Engineer: The target is a tetratricopeptide repeat protein from Bacteroidota, possibly just one domain of it. Its sequence is: MKSSIQILALTALQLMFIHSFAQDWQYYDSLSVQNQLNNEWDAAIENAEKALQLVEEKFGVNDTTYANACYVLGLIYRKIGDYKLAKEYYSKTKVIRENLLGKENHSYAEICNGLALLN

The starting design is a 68-residue minibinder: SEEEEKSLKEQLKAAYKGLGAVYENGMKLAESGEATPETVKKAEELFEKYSAEIASLRDQLAAVRAAQ

Here is the predicted structure of the unmutated complex.
Amino acid sequence: MKSSIQILALTALQLMFIHSFAQDWQYYDSLSVQNQLNNEWDAAIENAEKALQLVEEKFGVNDTTYANACYVLGLIYRKIGDYKLAKEYYSKTKVIRENLLGKENHSYAEICNGLALLN
Amino acid sequence: SEEEEKSLKEQLKAAYKGLGAVYENGMKLAESGEATPETVKKAEELFEKYSAEIASLRDQLAAVRAAQ
Repeated sequence: MKSSIQILALTALQLMFIHSFAQDWQYYDSLSVQNQLNNEWDAAIENAEKALQLVEEKFGVNDTTYANACYVLGLIYRKIGDYKLAKEYYSKTKVIRENLLGKENHSYAEICNGLALLN
Repeated sequence: SEEEEKSLKEQLKAAYKGLGAVYENGMKLAESGEATPETVKKAEELFEKYSAEIASLRDQLAAVRAAQ
């Protein structure tokens, strides 16, 4: 029989593990990719939006990780044919990448090419 | 090139699959009561490994796309 201290330690470790994952934007990012691979587009959007929310809370909107989360949503909407929302998220991505990385950066060029393909 | 972009996409897909597996295994261990400090530490190490790999692959992919 495990001691009361051992049981409490195991329970605390389980809660830390679950709590850490539930607050991790990368968890929802990975779920969104899995949804996309399985053609589960509603779930992909829901998880990508949760990832974006957590990234904003952790890093703010003036951050390349936030821009990347916007880009992911833009890619999803483009894939399902919602080009209005795809352009909206790509435009957010472009502004942030321009401000933080500059017009000579390849990530800025990537989003410019993506916007061009939507038009 | 198109071949280079395709290769980077496949590597990125594999890295995301690896990251997903870290979460799935960790949650399974936690739910079964089999999580230990060692398994948590290993999960954190794998998480950091895949996260860094994903960031690097996304940057490389952006560079390939920009060159086209």

Where does it sit?

Analyst: Its two helices cover a mostly helical site, from the target's hydrophobic L13, F17 and F21, past Q26 and D29, to H106, E110 and N113. Structures and outcomes here are computed rather than measured, with each effect drawn from comparing predicted interfaces.

Engineer: What impact do Y23F and E31K have on binding strength?

Analyst: Predicted strength increases greatly, making this the working design. Binder residue 23 loses its hydroxyl and its hydrogen bonds to target D24 and the Y27 backbone, but still lies against target F21, Q26 and Y27. That partly aromatic patch may prefer a plain ring. Binder residue 31 has no lasting contact either way, though its charge reversal could contribute.

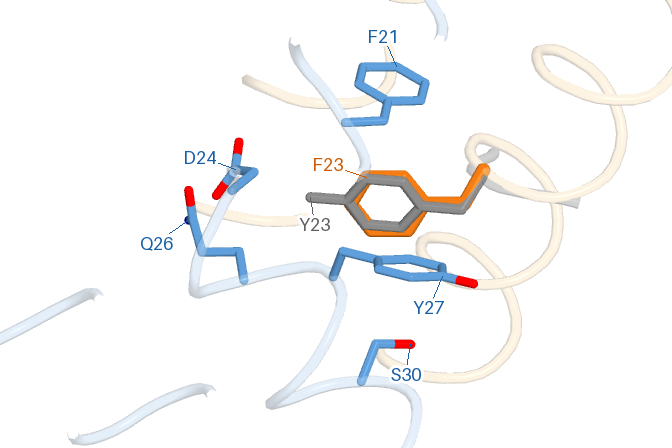
Y23F, with the old side chain gray, the new one orange, and target F21, D24, Q26, Y27 and S30 blue. These views use one predicted model apiece and draw its polar contacts as dashes; only those that persist from model to model count as bonds in the text.

Engineer: How would binding shift with Y16V and A63R?

Analyst: It is predicted to weaken sharply. Binder Y16 hydrogen-bonds to target D29 and covers S30 and V33, while binder A63 meets target H106. The variant cannot be placed reliably; valine may be too short, or arginine too bulky.

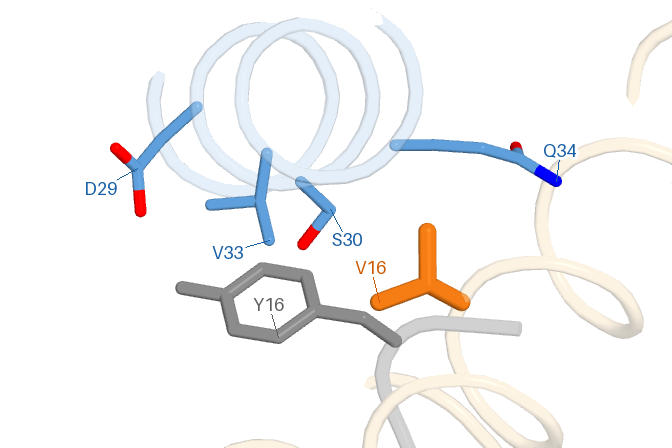
Y16V beside target D29, S30, V33 and Q34.

Engineer: How does D59H compare with the working design?

Analyst: It is expected to underperform badly. Binder D59 hydrogen-bonds to target H106 through both side chain and backbone. With histidine, no dependable arrangement emerges, perhaps because that pairing needs the carboxylate.

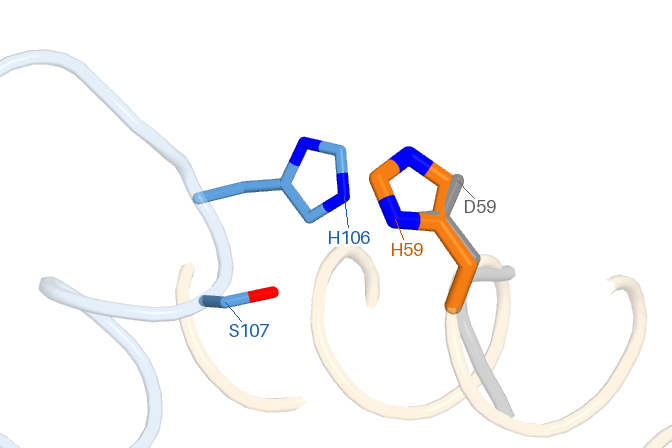
D59H laid onto the earlier pose, near target H106 and S107.

Engineer: Which way does affinity move with Y16I and R58L?

Analyst: Steeply downward in the prediction. The changes remove the binder's ring beside target D29 and an arginine that grazes target V72, leaving its placement uncertain. Both designs lacking Y16 suffer, which suggests it matters, though neither isolates it.

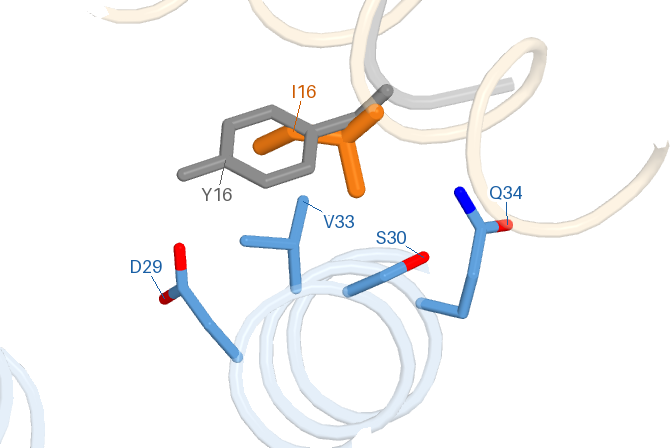
Y16I laid onto the earlier pose, near target D29, S30, V33 and Q34.

Engineer: I need something at least as good as the working design. Does G20L clear that bar?

Analyst: Yes, it is predicted to surpass it, and is carried forward. Glycine only brushes target S30, whereas leucine reaches target Y27, S30, L31 and Q34, apparently filling unused space. Binder F23 also gains contact with target D24, and binder A30 with target Q14.

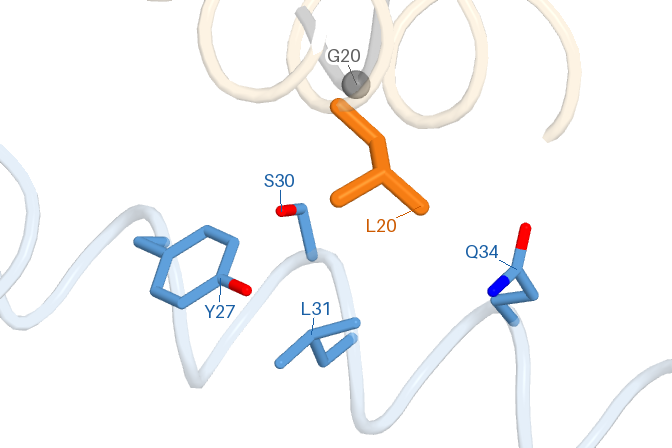
G20L among target Y27, S30, L31 and Q34.

Engineer: Would I regret ordering A30W with R65K?

Analyst: Probably; modelled binding gets worse. Lysine preserves arginine's contacts, including the salt bridge to target E110. Tryptophan trades target Q14 and I18 for L15 and H19, while binder G33 loses its backbone hydrogen bond to target Q14, and binder V40 and A43 leave target F17. Its bulk is the likelier cause, though unproven.

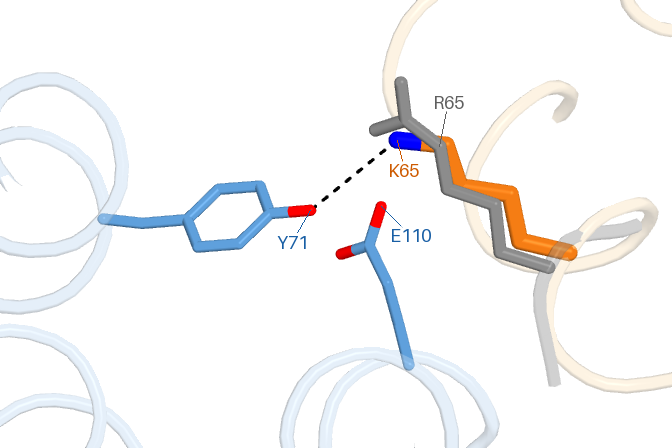
R65K beside target Y71 and E110.

Engineer: What does L19Y do to binding strength?

Analyst: Computed strength decreases greatly. Leucine skims target Q26 and S30; tyrosine hydrogen-bonds to target D24 and presses on Q26 and Y27. Binder M27 and F47 find new contacts, but binder F23 loses target D24 and Q26, and binder M27 loses target F21. The added ring may disrupt its neighbors' fit.

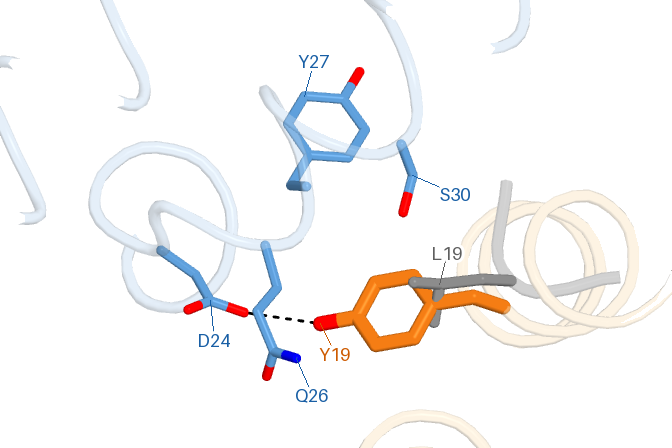
L19Y near target D24, Q26, Y27 and S30.

Engineer: How would binding respond to F23D and L61I?

Analyst: It is expected to weaken greatly, and the binder sits differently. Its residue 23 leaves the patch around target F21 and Y27 and hydrogen-bonds to target H19 and Q23. Binder residue 61 has no stable contact before or after, so swapping a ring for a charge seems the likelier problem.

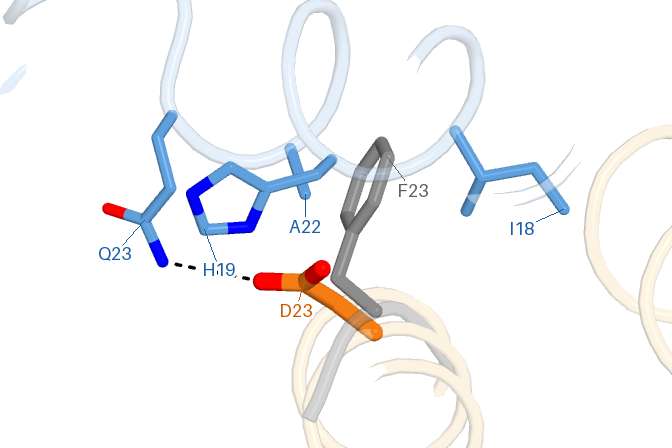
F23D, with the old binder laid onto the new pose, near target I18, H19, A22 and Q23.

Engineer: How does E34K fare against the working design?

Analyst: It is predicted to match it, so the working design stands. This binder loop residue goes from grazing target Q14 to having no consistent contact, so little seems at stake.

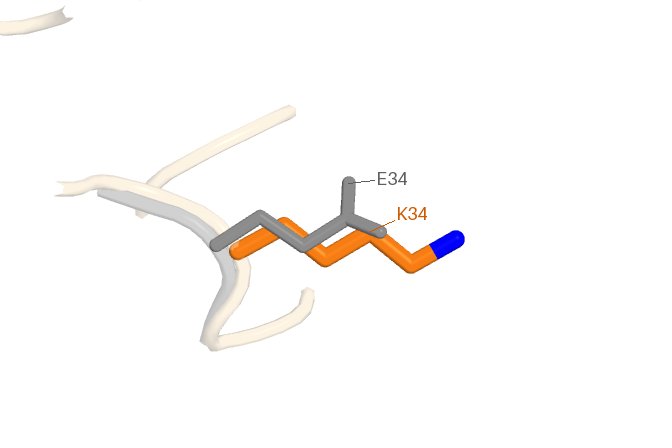
E34K, with no target residue close enough to draw.

Engineer: Where does affinity go with A30T and D59S?

Analyst: Downward, as modelled. Serine loses both hydrogen bonds to target H106. Threonine keeps target I18 but loses Q14, as does the binder's G33 backbone, although binder P37 gains target L10. Either change could be responsible.

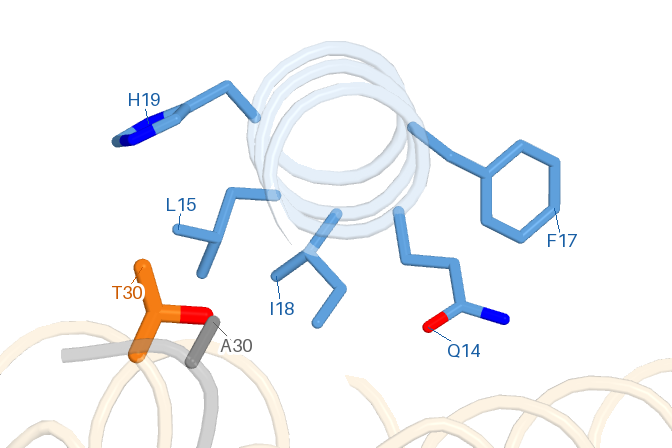
A30T near target Q14, L15, F17, I18 and H19.

Engineer: Does E34K with A66G at least equal the working design?

Analyst: Yes, it is predicted to bind better, and both changes stay. Alanine rests on target H106, whereas glycine makes a backbone hydrogen bond to target N113. Since E34K alone is neutral, glycine probably supplies the gain, perhaps by letting the helix end adjust.

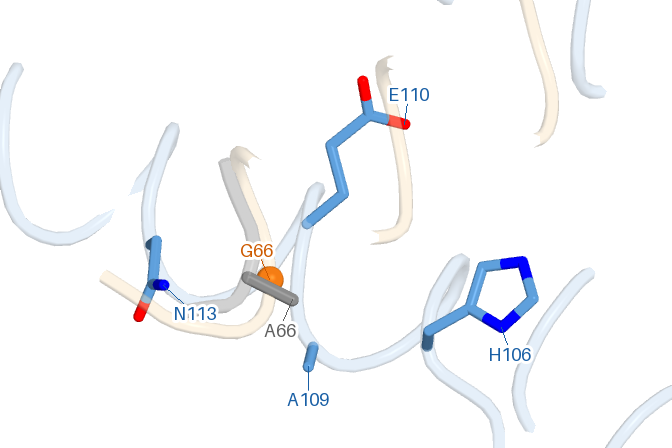
A66G near target H106, A109, E110 and N113.

Engineer: Is S51T an order I'd regret?

Analyst: Not really; predicted binding is about unchanged, and the change isn't kept. Both side chains only brush target Q26. A new backbone hydrogen bond from binder Q68 to target N113 brings no evident benefit.

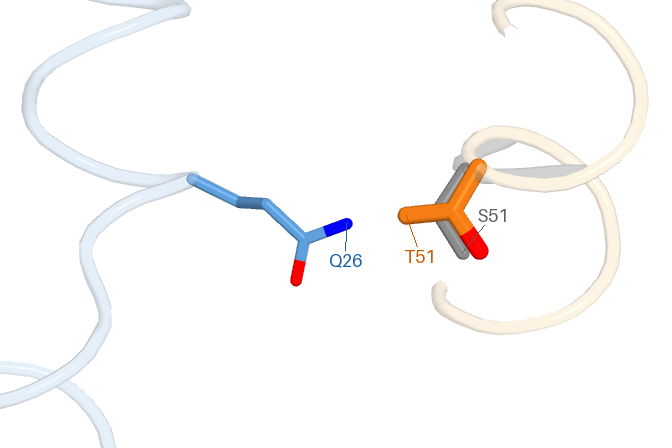
S51T beside target Q26.

Engineer: What is the impact of V40L with E44D?

Analyst: Computed binding strength is essentially unaffected, so neither is adopted. Leucine covers target L13 and F17 just as valine does, and binder residue 44 stays without a regular partner. Binder K31 picks up target I18, to no clear advantage.

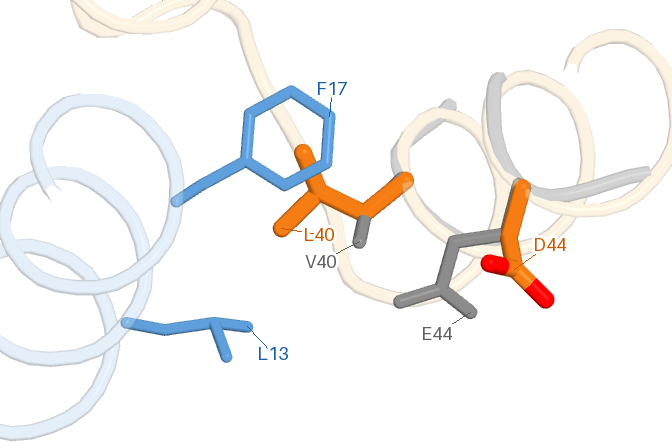
V40L and E44D, with target L13 and F17.

Engineer: How would binding shift with F23L and E24L?

Analyst: It is predicted to weaken severely, with no trustworthy placement. Binder F23 contacts target F21, D24, Q26 and Y27, while binder E24 hardly reaches target L31. Leucine may be a poor substitute for the flat ring, though the two changes aren't separated.

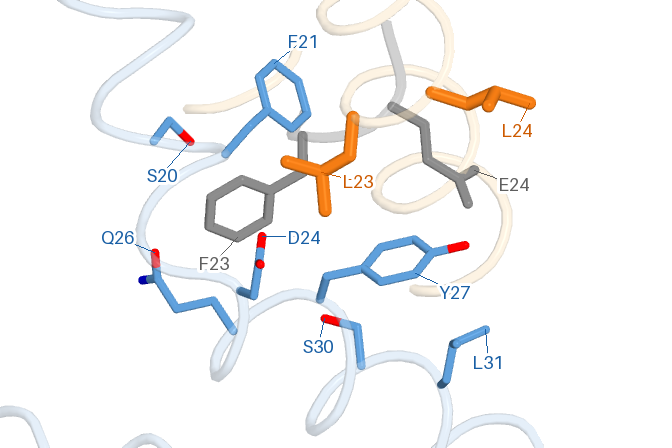
F23L and E24L near target S20, F21, D24, Q26, Y27, S30 and L31.

Engineer: How does G66F measure up to the working design?

Analyst: It is expected to underperform. Phenylalanine lies against target H106 and A109, but binder residues 65 and 66 both lose their backbone hydrogen bonds to target N113. Those bonds appear to outweigh the extra packing.

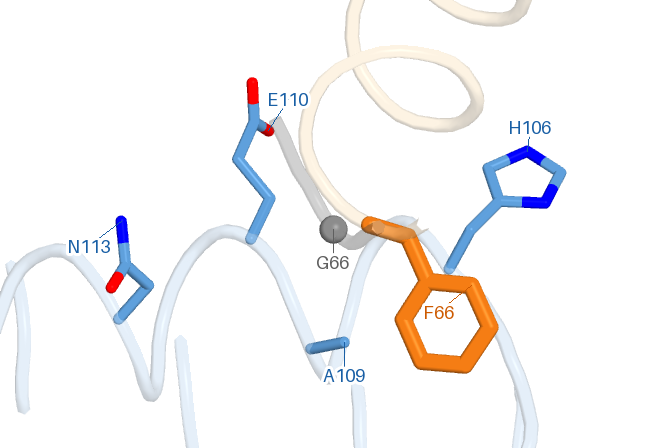
G66F near target H106, A109, E110 and N113.

Engineer: Which direction does affinity take with M27F?

Analyst: Predicted affinity stays about level, and methionine remains. The ring keeps target F21 and Y27 and adds A22, suggesting that either hydrophobic side chain serves.

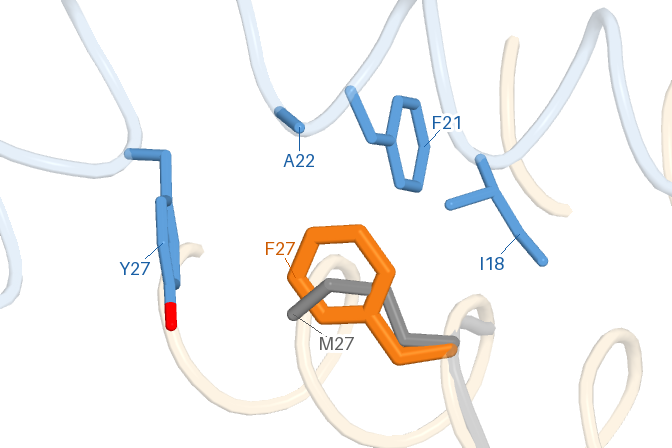
M27F near target I18, F21, A22 and Y27.

Engineer: Which design comes out best overall?

Analyst: The one carrying G20L, Y23F, E31K, E34K and A66G. It has a confidently modelled interface and is predicted to bind far better than the start: SEEEEKSLKEQLKAAYKGLLAVFENGMKLAKSGKATPETVKKAEELFEKYSAEIASLRDQLAAVRGAQ

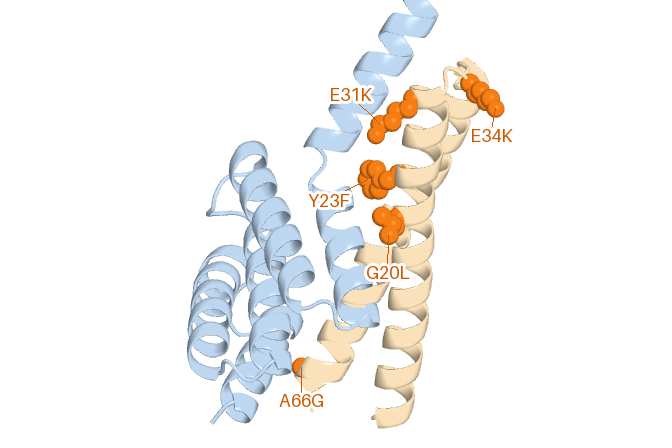
The final complex, with the target pale blue, the binder pale orange, and side chains that differ from the start as orange spheres.

Engineer: So what does this target want from a binder?

Analyst: On the binder's first helix, the predictions favor leucine at 20 and phenylalanine at 23 around target Y27, and tyrosine at 16 against target D29, though the evidence for 16 and 23 comes from paired changes. On the second, they favor aspartate at 59 for target H106 and glycine at 66 for target N113, with a positive residue at 65 pairing with target E110.

Binder positions 27 and 40 tolerate the larger hydrophobic side chains tried. The predictions argue against tyrosine at 19, histidine at 59 and phenylalanine at 66, and less certainly against enlarging A30 or removing the rings at 16 and 23.